Engineer: The target is a putative bacterial pterin-4-alpha-carbinolamine dehydratase.

Target sequence: MRLADQPLSTHSRQLLTRTEIDPLLADLPAWQLVEIDDVPRLTKSYAFSNFAEALAFTTQVGQLAEAENHHPALLTEWGKVTVSWWTHSLGGVQRNDLIMASRTDRLLETAGH

Starting minibinder sequence: MELLKVEKKGGQVLITFKKDGKEQALLISSDDKRVRLPGDPDIVVDVSPDNKSATFSLSPKNN

Here is the predicted structure of the unmutated complex.
Amino acid sequence: MRLADQPLSTHSRQLLTRTEIDPLLADLPAWQLVEIDDVPRLTKSYAFSNFAEALAFTTQVGQLAEAENHHPALLTEWGKVTVSWWTHSLGGVQRNDLIMASRTDRLLETAGH
Amino acid sequence: MELLKVEKKGGQVLITFKKDGKEQALLISSDDKRVRLPGDPDIVVDVSPDNKSATFSLSPKNN
């Protein structure tokens, strides 16, 4: 079962270690664990043709985040969106962040006809 | 950098701005009032408590 297909957990609040995250990154192509201000987060950049397409993707991720009440940080530039997932209340990455990263990747697959 | 707009969208805030004459956007949780954008130097974005404005500052990286 792909990470994107798994349900989010409301009862688990455990931060994952790098040892636990690294095997799961095999299913999250180009996602990296990046630390900013001592807070680790899952980060990936997506390429687009222009700002309008980058902003449209940003909006789709925002709608996904609102639906699950779990919110990323997105920086949108001309032709590029950088997405970061982490759980602010825990100060790091939990399994739900990996699931949301996989669901973020899935948004672009339905446009691939 | 020039602030263009700050919009609250449910539990999120969309910040539209210009950097070097190019439009950019930042979408964050409305609970995240301060965000660091990695760069050279890093850029710190502070969102006002009422979600109607934001300010930008430069933060040099530690050597």

Analyst: All structures and binding effects here are computed, not measured, and may be mistaken.

Engineer: Do K22→E and S29→D make the starting design a weaker binder?

Analyst: No, it is predicted to be a stronger one. On the binder's third strand, S29 rests against target H71, and aspartate keeps that contact while adding a hydrogen bond. A carboxylate is a good partner for histidine, so this may explain the gain. Binder position 22 has no steady target contact either way, though this candidate cannot separate the mutations. Both carry forward.

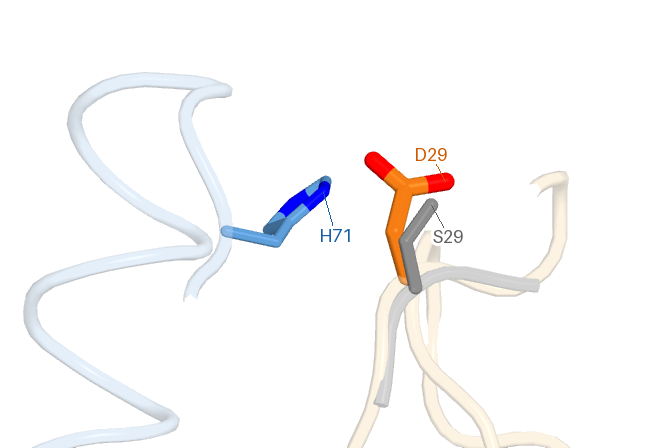
Binder S29→D beside target H71, with the old side chain gray, the new one orange and target residues blue. Dashes in these pictures mark polar contacts in a single prediction; some don't hold up in repeat predictions, and the text doesn't count them.

Engineer: If E23→I were adopted, would it be worth keeping?

Analyst: Yes, predicted binding improves, and it joins the best design so far. Both side chains lie against target F51 from the third strand, but nonpolar isoleucine plausibly suits an aromatic ring better than charged glutamate does. Binder P38 also gains contact with target L74.

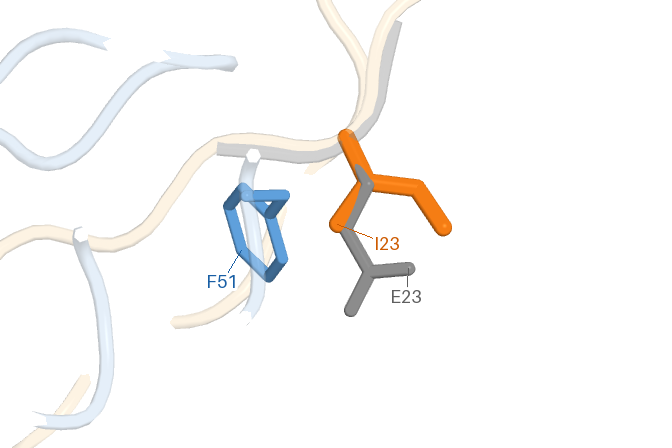
Binder E23→I beside target F51.

Engineer: Would D29→S help or hurt the interaction?

Analyst: Hurt, and badly, in the prediction. Serine still touches target H71 but loses the hydrogen bond. Elsewhere, binder F17 and L37 leave target L75, and binder P38 leaves target A73, while binder Q12 and R36 gain some contact. This reversal isolates position 29 and suggests that its bond helps seat the wider interface. D29 stays.

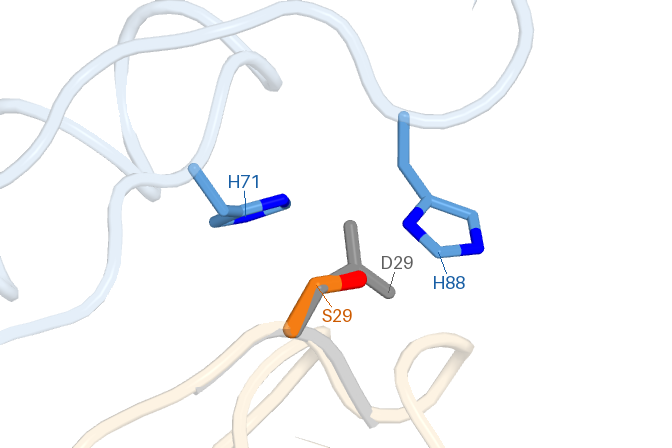
Binder D29→S with target H71 and H88.

Engineer: Do Q24→A and K61→A weaken binding?

Analyst: No, they are predicted to strengthen it. Binder Q24, on the third strand, lies against target E77, and binder K61, in a loop, against target I36. The alanines only graze the target. Meanwhile, binder K19 gains a salt bridge to target E77, and binder N62 forms a backbone-to-backbone hydrogen bond with target D37. Smaller side chains may make room for these interactions, but neither mutation can take the credit alone. Both enter the best design so far.

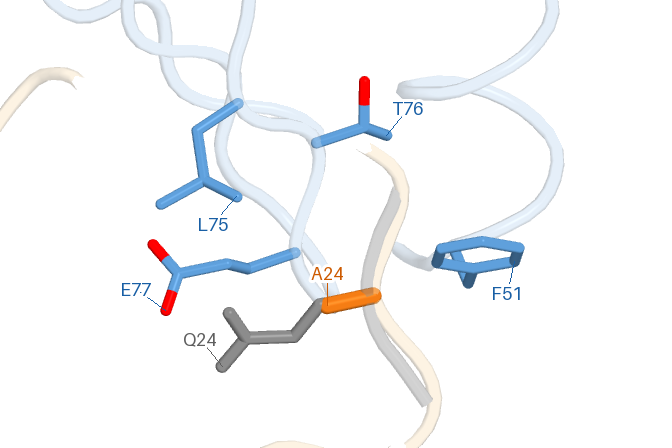
Binder Q24→A with target F51, L75, T76 and E77.

Engineer: Would K9→L with I23→E be worth keeping?

Analyst: Not especially; predicted binding barely changes, and neither is kept. Binder position 9, on the first strand, only brushes target E66 with either residue, and binder position 23 still meets target F51. Given isoleucine's earlier advantage, the contacts don't explain why this pair costs so little.

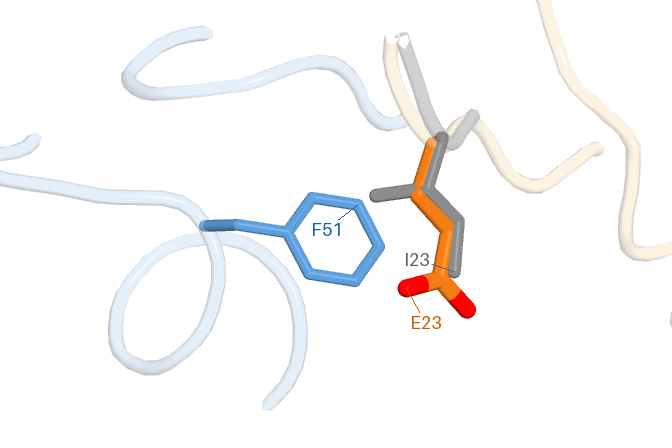
Binder I23→E beside target F51.

Engineer: Would G11→S with P38→K help or hurt?

Analyst: Hurt, by a large predicted margin, so both are dropped. The binder's loop residue P38 nestles against target A73, L74, L75 and T82, whereas lysine touches target I36 instead. Binder N62 also loses its bonds to target D37. In another binder loop, S11 keeps the backbone hydrogen bond to target E66 and adds one through its side chain. Losing the compact, rigid proline from a largely nonpolar patch seems the likelier cause.

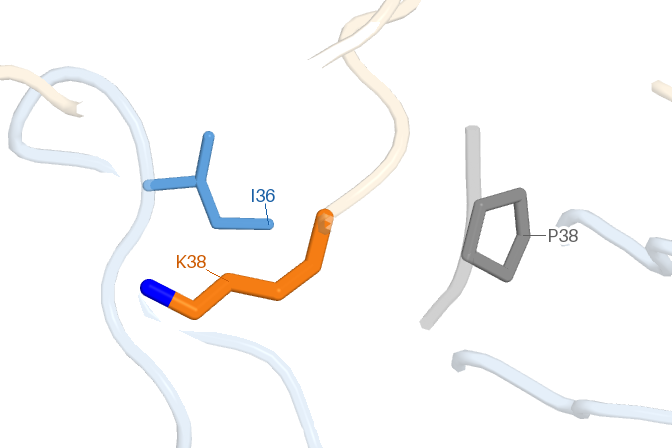
Binder P38→K near target I36, with the old binder laid onto the new pose.

Engineer: Does G11→S paired with R36→L make a weaker binder?

Analyst: Yes, a much weaker one as modelled, and the pair is set aside. R36, on the binder's fourth strand, forms a salt bridge with target D37. Leucine has no charge to offer and lies against target I36. Binder S11 loses the bond to target E66 here, and contacts from binder I23, L27 and P38 to target F51, T58 and L74, respectively, disappear. The salt bridge may help hold the binder in position.

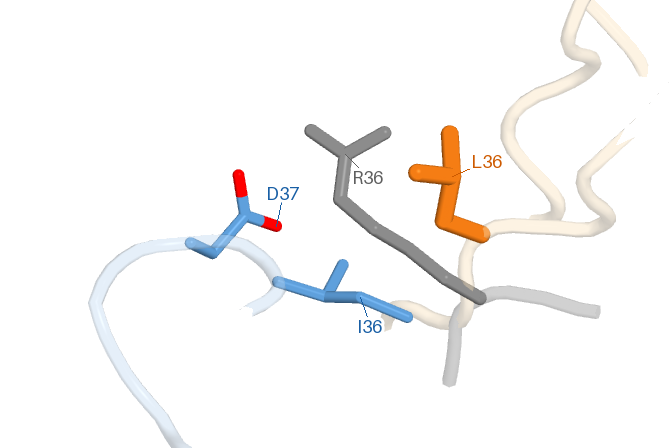
Binder R36→L with target I36 and D37.

Engineer: If A25→V and N62→H were adopted, would they earn their place?

Analyst: Not really; computed binding is about the same, so they are left out. Binder position 25 still hydrogen-bonds to target T76, and binder position 62 to target D37. These bonds use the binder's backbone, which probably explains why different side chains are tolerated. Binder L27 loses contact with target T58 at no evident net cost.

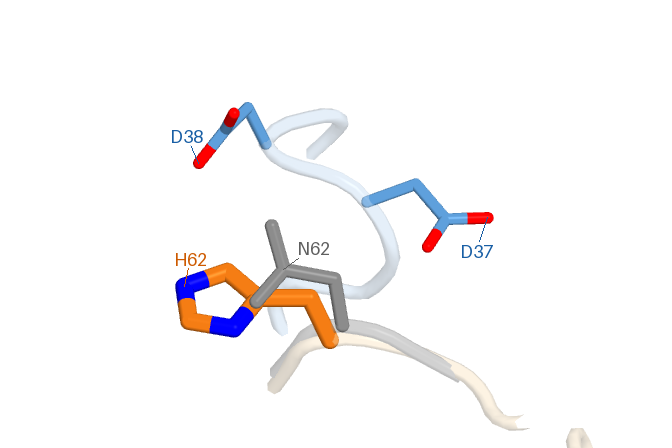
Binder N62→H with target D37 and D38.

Engineer: Would Q12→M and A24→K help or hurt?

Analyst: Neither, really, according to the prediction. On the binder's second strand, methionine gives up glutamine's hydrogen bond to the backbone of target G62, but stays against target H71 and bonds to target E66 through its own backbone. Binder K24 forms a salt bridge with target E77 as binder K19 loses its own, and binder E22 gains a bond to the backbone of target W78. The exchanges may roughly cancel, and the best design so far stands.

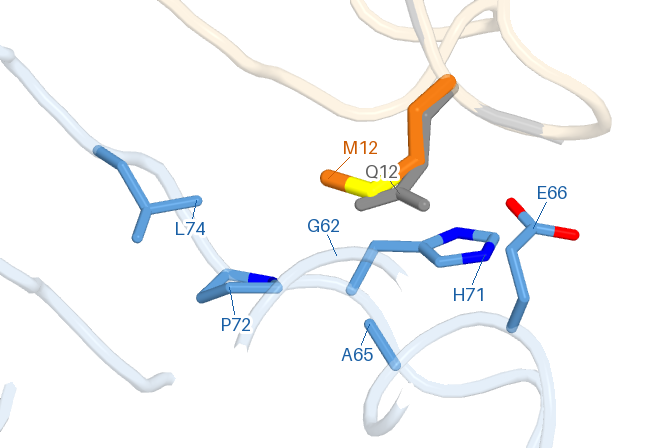
Binder Q12→M with target G62, A65, E66, H71, P72 and L74.

Engineer: Does G11→S alone weaken binding?

Analyst: No, predicted binding is essentially unchanged, and glycine stays. Either residue can make the backbone hydrogen bond to target E66. This points to P38→K and R36→L as the likely sources of harm in the earlier pairs, although a combined effect with serine remains possible.

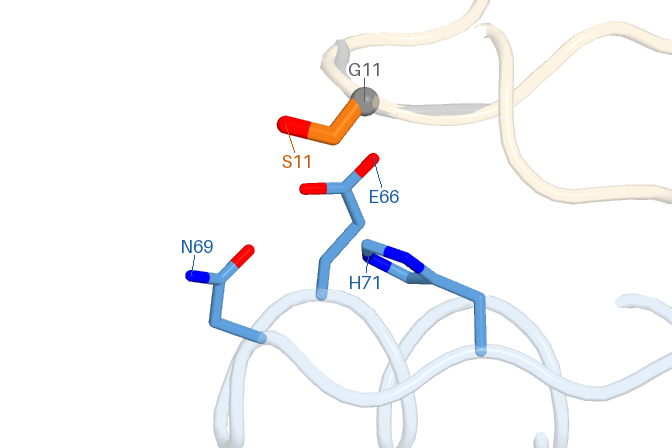
Binder G11→S with target E66, N69 and H71.

Engineer: Would A24→L be worth adopting?

Analyst: Not especially; modelled binding hardly moves, so alanine remains. Leucine reaches target L75 and E77, which alanine only skims, but binder K19 loses its salt bridge to target E77. As with lysine, a longer side chain here seems to gain its contacts at the expense of that bridge.

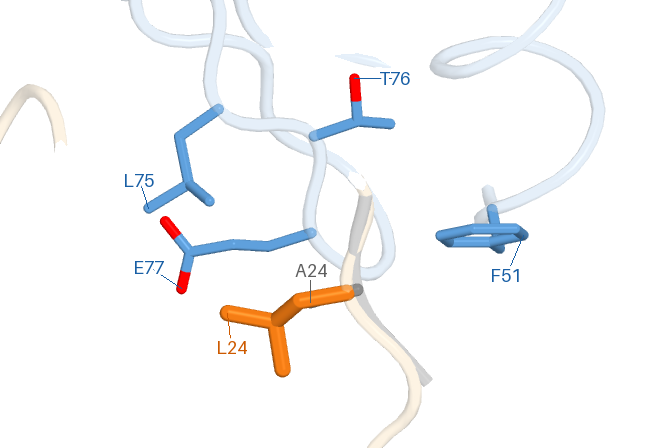
Binder A24→L with target F51, L75, T76 and E77.

Engineer: Would R36→H with L37→W help or hurt the interaction?

Analyst: They are predicted to hurt it greatly, and neither is kept. Histidine replaces the salt bridge to target D37 with a hydrogen bond. In the adjoining binder loop, L37 touches target L75, while tryptophan spreads over target A73, L74, L75 and T82. Binder P38 loses its hold on most of that patch. The bulky ring may displace the proline, and the lost charge pairing may add to the cost.

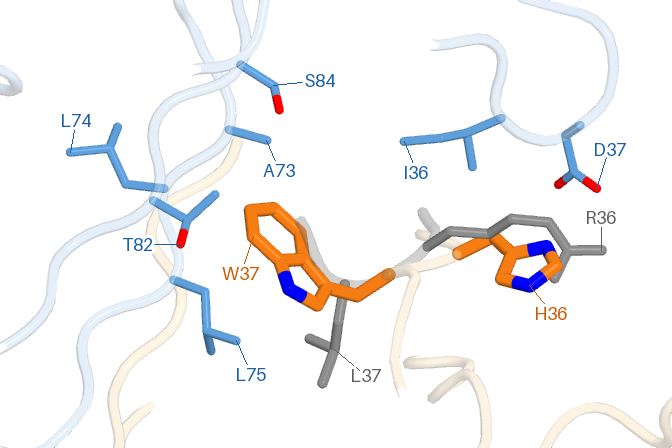
Binder L37→W and R36→H with target I36, D37, A73, L74, L75, T82 and S84.

Engineer: Do A25→N and P38→M make this a weaker binder?

Analyst: Yes, far weaker by prediction, and both are discarded. In the best design so far, binder A25 pairs with the backbone of target T76, and binder P38 covers the patch around target L74. This candidate cannot be placed reliably on the target, so there are no new contacts to interpret. The result fits a need for proline, but asparagine could also contribute.

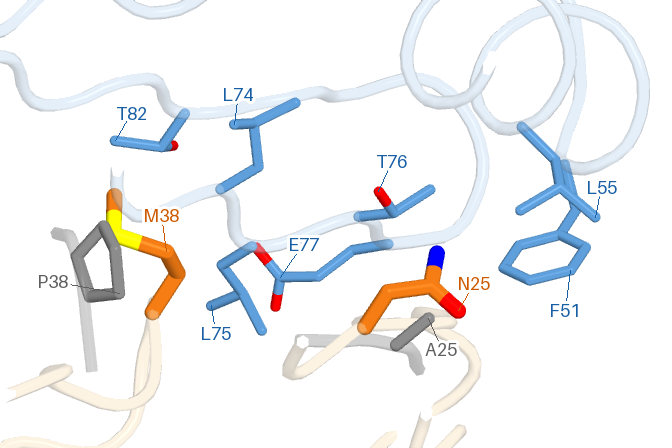
Binder P38→M and A25→N laid onto the earlier design's pose, with target F51, L55, L74, L75, T76, E77 and T82.

Engineer: If Q12→K and I28→E were adopted, would they be worth keeping?

Analyst: No, predicted binding declines sharply. Binder K12 still touches target H71 but lacks the bond to target G62. On the third strand, binder I28 sits against target A73, whereas glutamate makes only glancing contact with target A73, W86 and H88. The hydrogen bonds from binder G11 to target E66 and binder D29 to target H71 also vanish. A charge may be poorly suited beside nonpolar alanine, though either mutation could be responsible.

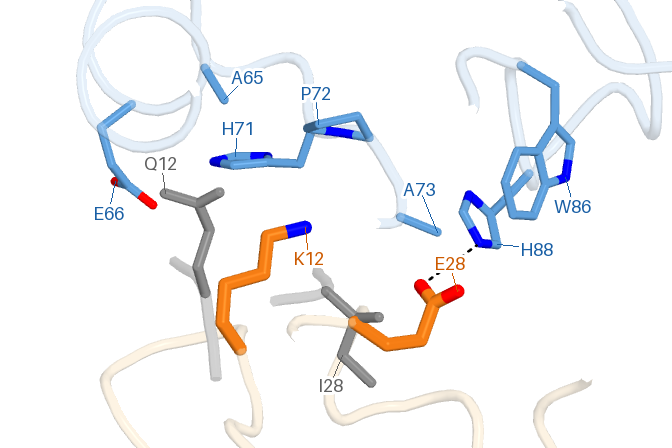
Binder Q12→K and I28→E with target A65, E66, H71, P72, A73, W86 and H88.

Engineer: Would V35→Y with R36→H help or hurt?

Analyst: Hurt, with a large computed loss, so neither carries forward. On the fourth strand, binder V35 scarcely reaches target A73, while tyrosine contacts target A73, W86 and H88 and hydrogen-bonds to that histidine. However, binder H36 again trades the salt bridge with target D37 for a hydrogen bond, and binder P38 leaves target L74. Every candidate lacking R36 fares much worse, which suggests that the arginine matters, although it is never changed alone.

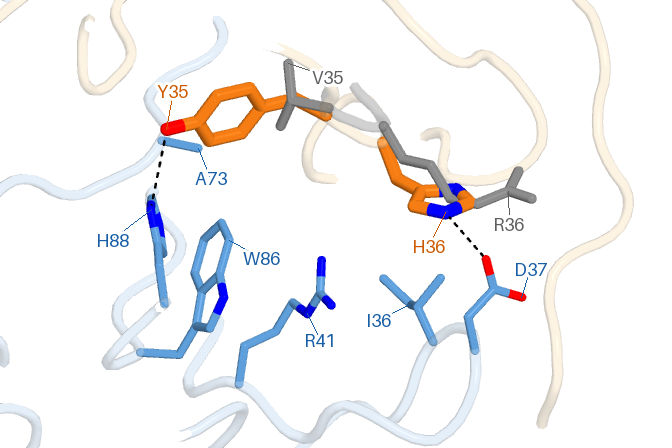
Binder R36→H and V35→Y with target I36, D37, R41, A73, W86 and H88.

Engineer: Do F17→V and V35→I weaken binding?

Analyst: Yes, it is expected to be far weaker, and the pair is rejected. Beforehand, binder F17 on the second strand rests on target L75, and binder V35 hardly meets the target. No dependable bound arrangement emerges for this candidate. Shrinking phenylalanine might remove support for the interface or the binder's own fold, but the contacts cannot settle that.

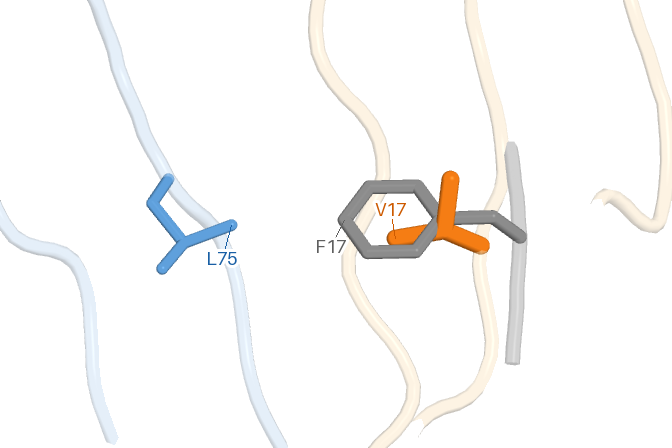
Binder F17→V laid onto the earlier design's pose, beside target L75.

Engineer: Which design comes out best overall?

Analyst: The one carrying K22→E, E23→I, Q24→A, S29→D and K61→A. It is predicted to bind far better than the start, and its interface is modelled with confidence.

Final sequence: MELLKVEKKGGQVLITFKKDGEIAALLIDSDDKRVRLPGDPDIVVDVSPDNKSATFSLSPANN

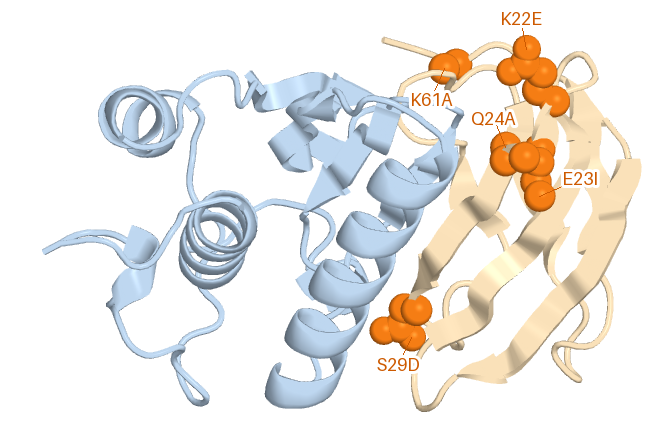
The whole final complex, with the target pale blue, the binder pale orange and side chains that differ from the start as orange spheres.

Engineer: What does this target want from a binder?

Analyst: The predictions favor a strand that pairs with the target's backbone, here through binder A25 and L27 to target T76 and L74. The clearest side-chain preference is aspartate at binder position 29, hydrogen-bonded to target H71. Paired mutations also suggest keeping positively charged binder R36 opposite target D37, and compact binder P38 on target A73, L74, L75 and T82.

Around these, the favored design sets nonpolar binder F17, I23 and I28 against target L75, F51 and A73, respectively, though the evidence for each is less firm. Alanines at binder positions 24 and 61 help as a pair, while binder positions 11, 24 and 62 tolerate some variation. The predictions argue against giving up D29, R36 or P38, and more tentatively against a charge at binder position 28 or bulky rings at 35 and 37. Added contacts bring no predicted benefit in the candidates where they displace those of the binder's proline and arginine.